# Fitting a nanobody to an Agrobacterium DUF2158 protein

On this DUF2158 domain-containing protein from Agrobacterium, the site is a patch of strands and loops where greasy side chains lie among acids and bases. A binder must cover the former without stripping water from the latter and leaving them unpaired.

Target: MSAGASFKAGDKVVHASSNQIMVFLKADGEDAVCEWFDGKKNNRDKFALAALTTPPQRAAVGFRVSGRR

Starting nanobody, 126 residues: QVQLQESGGGLVAAGGSLRLSCAASGNTSNLLLMGWYRQAPGKERELVASIYTGGVAFYADSVKGRFTISRDNAKNTVYLAMASLKPEDTAVYYCAARPYSEYYSVVSGFDDFDYWGQGTQVTVSS

Numbering is sequential along each chain, not an antibody scheme. Every structure here, and every verdict on whether binding rises, falls or holds, is computed rather than measured. Each design mutates the current lead, initially the starting nanobody.

## Design 1

Q: Following glycine 54 to lysine and valine 107 to serine, how does binding compare with the current lead's?

A: It is predicted to be far better. In CDR2, Gly54 only grazes target Gly10, whereas Lys54 packs against it and forms a salt bridge with target Asp11. In CDR3, position 107 keeps its backbone hydrogen bond to target Arg44. Binder Leu32 loses target Ala9. Lysine plausibly drives the gain, though it is not tested alone. This design becomes the lead.

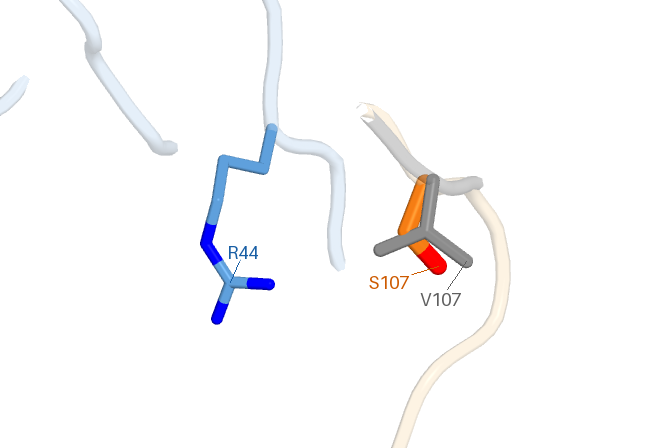
Valine 107 to serine beside target Arg44, with the old side chain gray, the new orange and the target blue. In every panel, a dashed line is a polar contact in that particular model; some don't hold up in repeat predictions, and the text doesn't count them.

## Design 2

Q: How does a variant with serine 105 to glutamate, valine 106 to proline and phenylalanine 110 to tyrosine fare?

A: It is predicted to fare worse. Binder positions 105 and 106 keep their contacts with target Arg44 and Asp45. Tyr110 hydrogen-bonds to target Glu35, where phenylalanine packed, and to the backbone of target Asn43. These contacts do not explain the decline, and the lead stays.

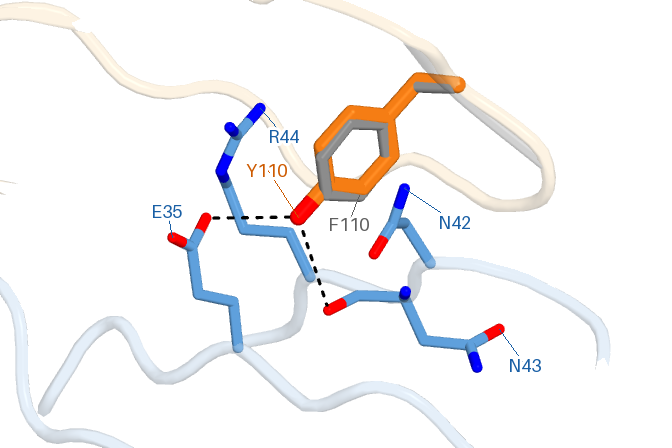
Phenylalanine 110 to tyrosine among target Glu35, Asn42, Asn43 and Arg44.

## Design 3

Q: Would leucine 32 to phenylalanine, valine 106 to proline and phenylalanine 110 to tryptophan disrupt binding?

A: No, the prediction is enhanced binding. In CDR1, Phe32 covers target Ala9, Gly10 and Leu25, a patch leucine scarcely reaches. Trp110 preserves the packing on target Glu35 and Asn42 through Arg44, adding hydrogen bonds to the backbones of Asn42 and Asn43. Pro106 loosens from target Asp45, and binder Tyr104 loses some packing. The larger rings probably fill the interface better. All three mutations enter the new lead.

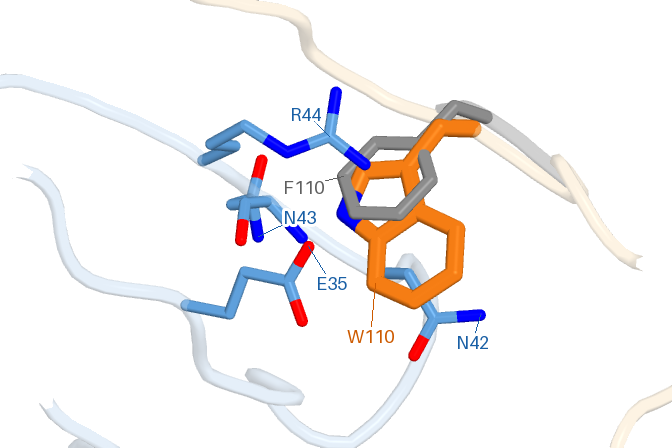
Phenylalanine 110 to tryptophan among target Glu35, Asn42, Asn43 and Arg44.

## Design 4

Q: What happens to binding with lysine 54 to phenylalanine and tryptophan 110 to phenylalanine?

A: It probably deteriorates sharply. The binder shifts, and Phe54 trades lysine's polar bonds for packing on target Ala9, Gly10, Val23 and Leu25. Binder Phe32 loses Ala9 and Gly10, suggesting that the rings compete for one patch, while Phe110 has no stable contact. The lead stays.

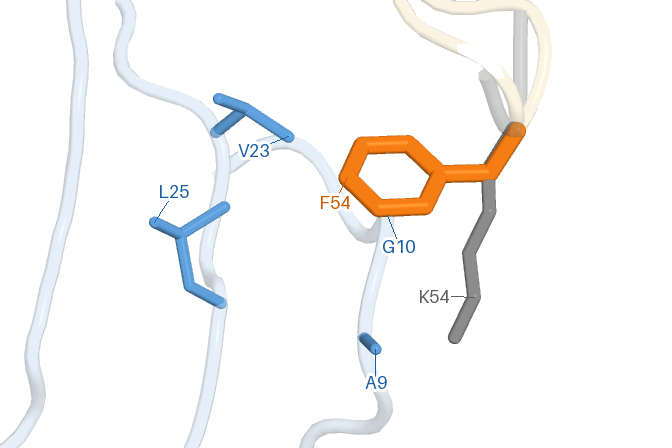
Lysine 54 to phenylalanine near target Ala9, Gly10, Val23 and Leu25, with the old binder overlaid on the new pose.

## Design 5

Q: Should tyrosine 52 to phenylalanine and lysine 54 to glutamine go into affinity maturation?

A: No; they are predicted to undermine binding severely. Phe52, in CDR2, still packs on target Val23 but lacks the hydroxyl that bonds to target Glu35. Neutral Gln54 loses both the Asp11 salt bridge and lysine's hydrogen bond to the target Ala9 backbone. Binder residues 107 to 109 also lose their hydrogen bonds. Neither mutation is kept.

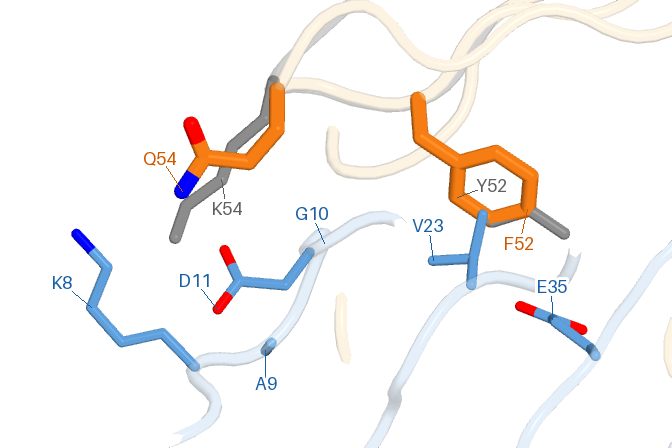
Tyrosine 52 to phenylalanine and lysine 54 to glutamine near target Ala9, Asp11, Val23 and Glu35.

## Design 6

Q: Do leucine 31 to phenylalanine and phenylalanine 32 to alanine strengthen or weaken the complex?

A: They weaken it greatly in the model. Binder position 31 makes no lasting contact with either side chain, while Ala32 gives up target Ala9, Gly10 and Leu25. A ring next door apparently cannot substitute for one at 32. The lead stays.

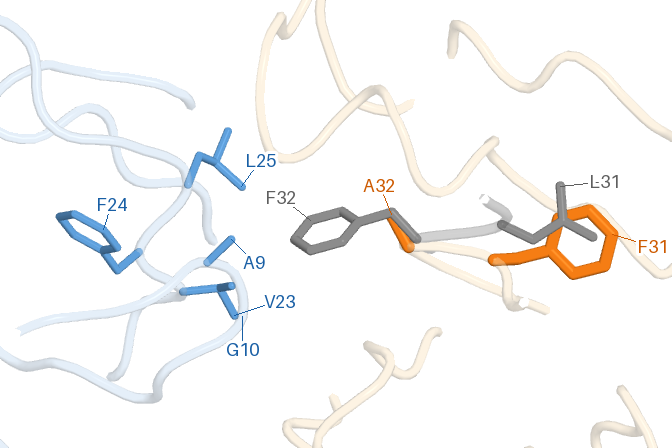
Leucine 31 to phenylalanine and phenylalanine 32 to alanine near target Ala9, Gly10 and Leu25.

## Design 7

Q: Following arginine 98 to glutamate, serine 108 to tryptophan and tryptophan 110 to phenylalanine, how does binding compare?

A: It is predicted to be worse than the lead's. Charge reversal at 98, in CDR3, removes a salt bridge to target Glu35. Trp108 loses serine's hydrogen bond to target Asn43, Phe110 packs without hydrogen bonding, and binder residues 107 and 109 lose their backbone pairing. Any of these could contribute. The lead stays.

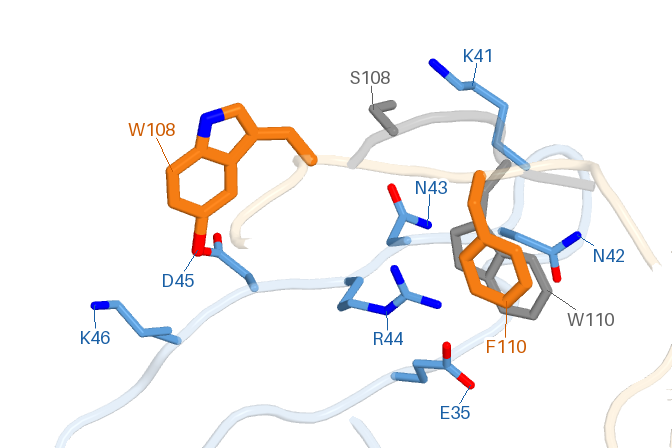
Serine 108 to tryptophan and tryptophan 110 to phenylalanine near target Glu35 and Asn42 through Arg44.

## Design 8

Q: How does a variant with lysine 54 to serine, tyrosine 104 to valine and glycine 109 to aspartate fare?

A: About equally, by prediction. Ser54 loses the salt bridge but hydrogen-bonds to the target Gly10 backbone. Val104 keeps target Arg44 while losing Leu25, and Asp109 preserves the backbone bond to target Asn42. The Asp11 salt bridge thus seems dispensable in this combination. The lead stays.

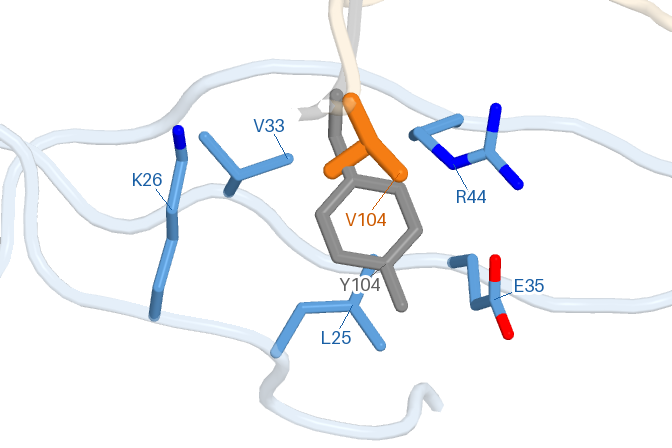
Tyrosine 104 to valine near target Leu25, Lys26, Val33 and Arg44.

## Design 9

Q: Would phenylalanine 32 to valine, tyrosine 52 to tryptophan and aspartate 112 to histidine disrupt binding?

A: Yes, severe disruption is predicted. No reliable binding arrangement emerges, so explanations rest on the lead's contacts. Valine may be too short for the target Leu25 patch, tryptophan lacks the hydroxyl for target Glu35, and histidine removes the charge that pairs binder Asp112 with target Arg44. The lead stays.

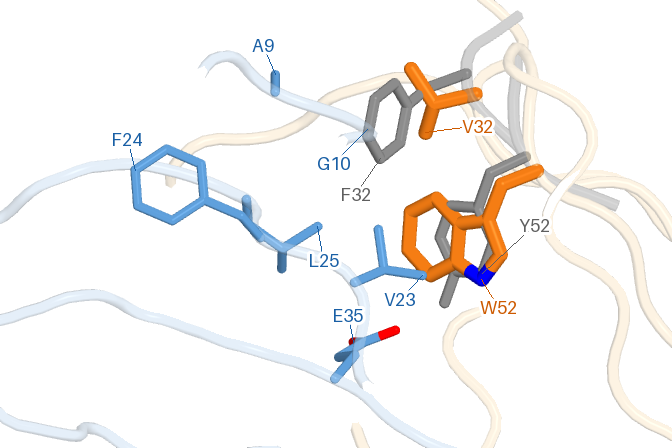
Phenylalanine 32 to valine and tyrosine 52 to tryptophan near target Val23, Leu25 and Glu35.

## Design 10

Q: What happens with phenylalanine 32 to leucine, tyrosine 52 to threonine and serine 108 to asparagine?

A: Binding probably deteriorates greatly, and the binder's placement is uncertain. Asn108 alters the partner of target Asn43. Leu32 was tolerated in earlier leads, so suspicion falls more on Thr52, likely too short to span target Val23 and Glu35. Nothing is carried forward.

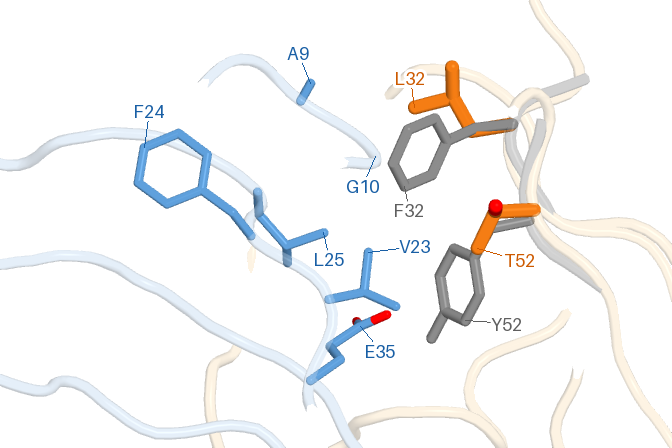
Phenylalanine 32 to leucine and tyrosine 52 to threonine, overlaid on the lead's pose near target Val23, Leu25 and Glu35.

## Design 11

Q: Should tyrosine 52 to glutamate, serine 108 to alanine and glycine 109 to lysine go into affinity maturation?

A: No; they seem to undermine predicted binding badly, leaving no trustworthy model of the complex. Glu52 could repel target Glu35, Ala108 has no hydroxyl for target Asn43, and Lys109 might disturb the backbone pairing with target Asn42. The lead stays.

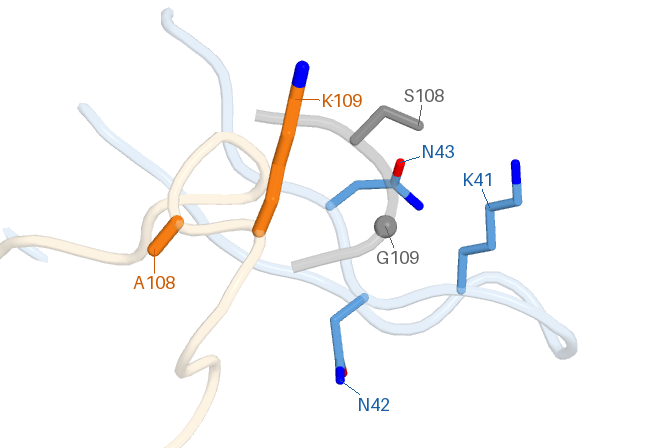
Serine 108 to alanine and glycine 109 to lysine, overlaid on the lead's pose beside target Lys41, Asn42 and Asn43.

## Design 12

Q: Do phenylalanine 58 to tryptophan, serine 105 to glutamate and tryptophan 110 to histidine strengthen or weaken the complex?

A: They are computed to weaken it. In CDR2, Trp58 keeps target Phe37 but loses Ile21, Val23 and Trp36, so a bigger ring need not cover more. Glu105 loses the backbone bond to target Arg44. The smaller His110 holds target Asn42 and Arg44 but releases Glu35 and Asn43. Reduced packing is a likely cause, and the lead stays.

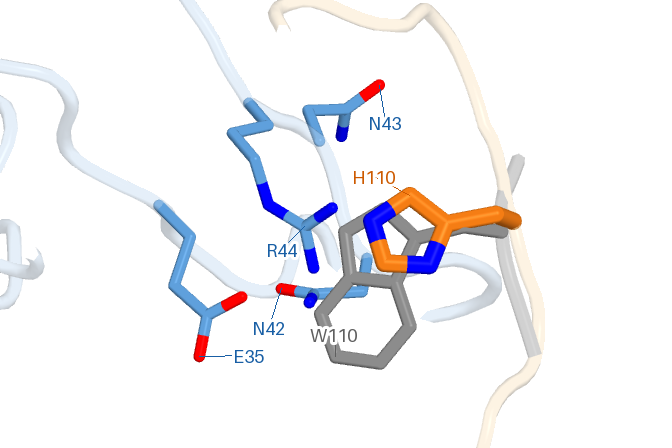
Tryptophan 110 to histidine among target Glu35, Asn42, Asn43 and Arg44.

## Design 13

Q: Following lysine 54 to asparagine, glutamate 102 to leucine and tyrosine 104 to histidine, how does binding compare?

A: It is predicted to be far worse. Asn54 merely brushes target Gly10 and Asp11, without the hydrogen bond that lysine or serine makes. In CDR3, Leu102 loses the backbone bond to target Lys26, and His104 leaves target Leu25 and Arg44. With losses in two loops, no single cause stands out. The lead stays.

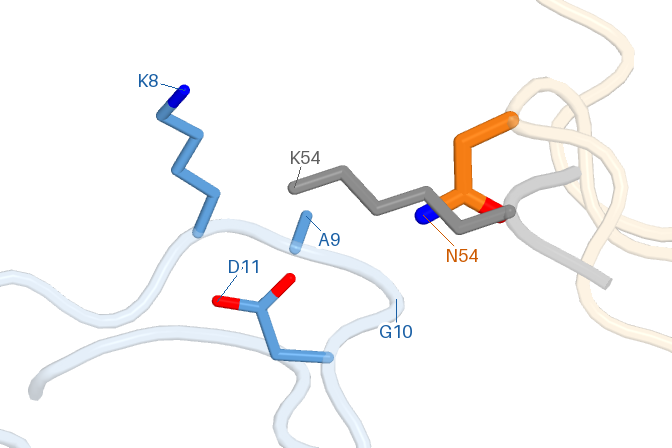
Lysine 54 to asparagine near target Lys8, Ala9, Gly10 and Asp11.

## Design 14

Q: How does a variant with phenylalanine 32 to tryptophan and glycine 109 to glutamine fare?

A: It is expected to fare worse. Trp32 keeps phenylalanine's contacts and adds target Val23. Gln109, however, exchanges the backbone bond to target Asn42 for packing on Lys41, and binder Ser108 releases target Asn43. The loosened CDR3 may outweigh any extra packing. The lead stays.

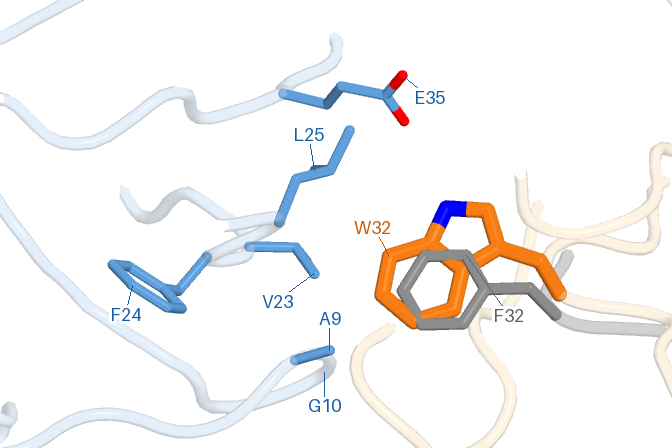
Phenylalanine 32 to tryptophan near target Ala9, Gly10, Val23 and Leu25.

## Design 15

Q: Would tyrosine 52 to arginine and glycine 109 to valine disrupt binding?

A: Yes, heavily, according to the prediction, which finds no convincing placement. Arginine could in principle pair with target Glu35 but may cover Val23 poorly. Branched valine may strain the backbone that bonds to target Asn42. The lead stays.

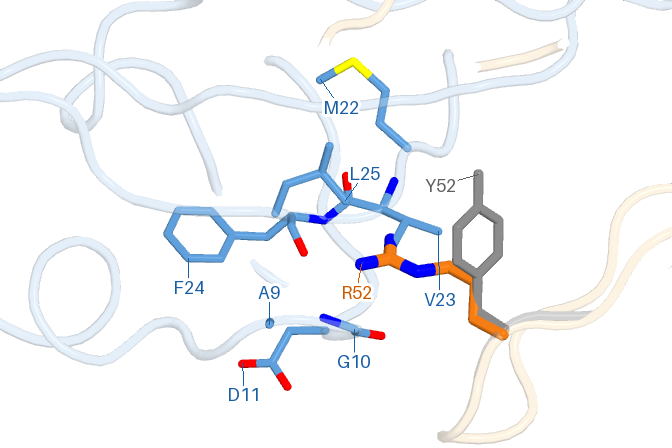
Tyrosine 52 to arginine, overlaid on the lead's pose near target Asp11, Val23 and Leu25.

## Design 16

Q: What happens with phenylalanine 32 to valine, tyrosine 52 to glycine and tyrosine 104 to lysine?

A: Binding probably deteriorates steeply, with no dependable structure to inspect. The three rings removed cover target Ala9, Val23 and Leu25 in the lead, and Lys104 could put a positive charge beside target Arg44. The lead stays.

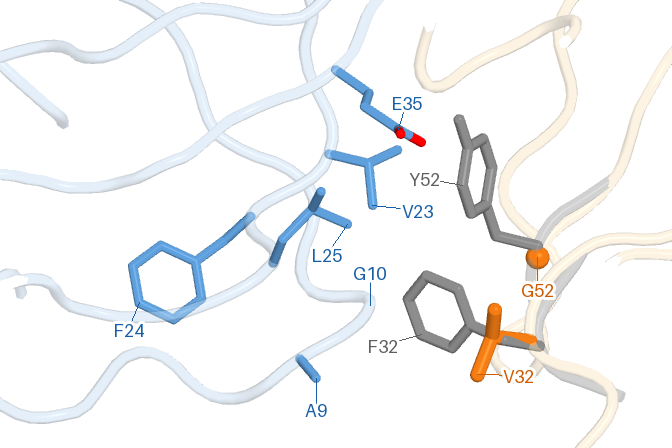
Phenylalanine 32 to valine and tyrosine 52 to glycine, overlaid on the lead's pose near target Ala9, Val23, Leu25 and Glu35.

## Design 17

Q: Should arginine 98 to aspartate and glutamate 102 to lysine go into affinity maturation?

A: No; they are predicted to undermine binding greatly. Asp98 loses the salt bridge to target Glu35, and Lys102 loses contact with target Lys26. Binder Tyr104 and Ser105 also release target Arg44. Both reversals plausibly set like charges against each other, and neither is kept.

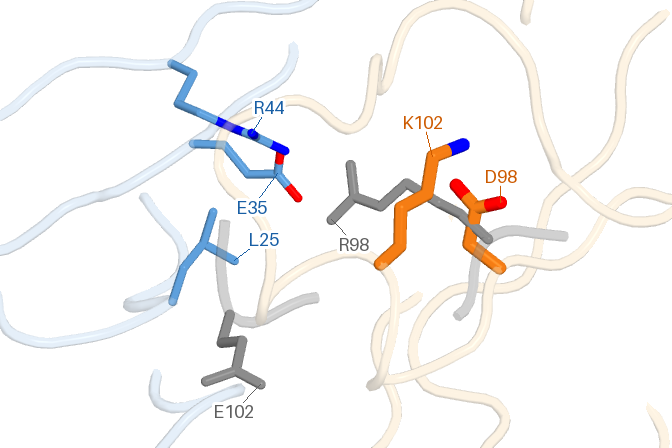
Arginine 98 to aspartate and glutamate 102 to lysine near target Leu25, Glu35 and Arg44.

## What this target wants

Design 3 is the best overall, predicted to bind far better than the start, with a confidently modelled interface. It carries the new residues Phe32, Lys54, Pro106, Ser107 and Trp110.

Final sequence: QVQLQESGGGLVAAGGSLRLSCAASGNTSNLFLMGWYRQAPGKERELVASIYTKGVAFYADSVKGRFTISRDNAKNTVYLAMASLKPEDTAVYYCAARPYSEYYSPSSGWDDFDYWGQGTQVTVSS

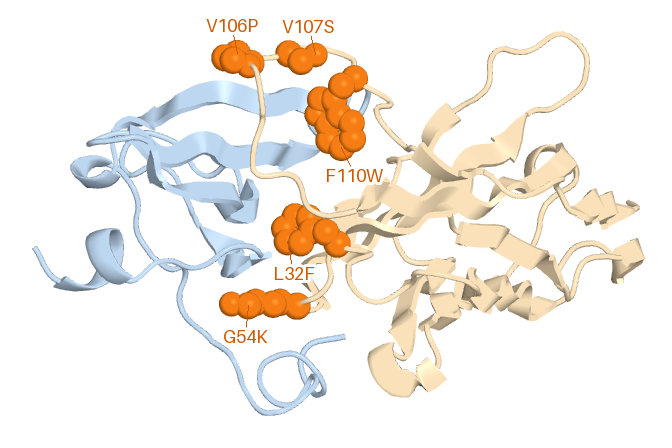
The final complex, target pale blue and binder pale orange, with side chains that differ from the start as orange spheres.

Because mutations come in groups, preferences at single positions are inferences. The predictions favor aromatic cover of the target's nonpolar patches: Phe32 over Ala9, Gly10 and Leu25, and Phe58 over Ile21, Val23, Trp36 and Phe37. Binder Tyr52 both packs on target Val23 and bonds to Glu35, and every design replacing it is predicted to be far worse. Position 54 seems to want a side chain that hydrogen-bonds to the target backbone around Gly10, as lysine and serine do.

In CDR3, the predictions favor Arg98 opposite target Glu35, Asp112 opposite target Arg44, and residues 107 to 110 hydrogen-bonded along target Asn42 to Arg44, with serine at 108 and tryptophan at 110. They disfavor shrinking residue 32, replacing Tyr52, reversing the charges at 98 and 102, and mutations that loosen CDR3 from that target strand.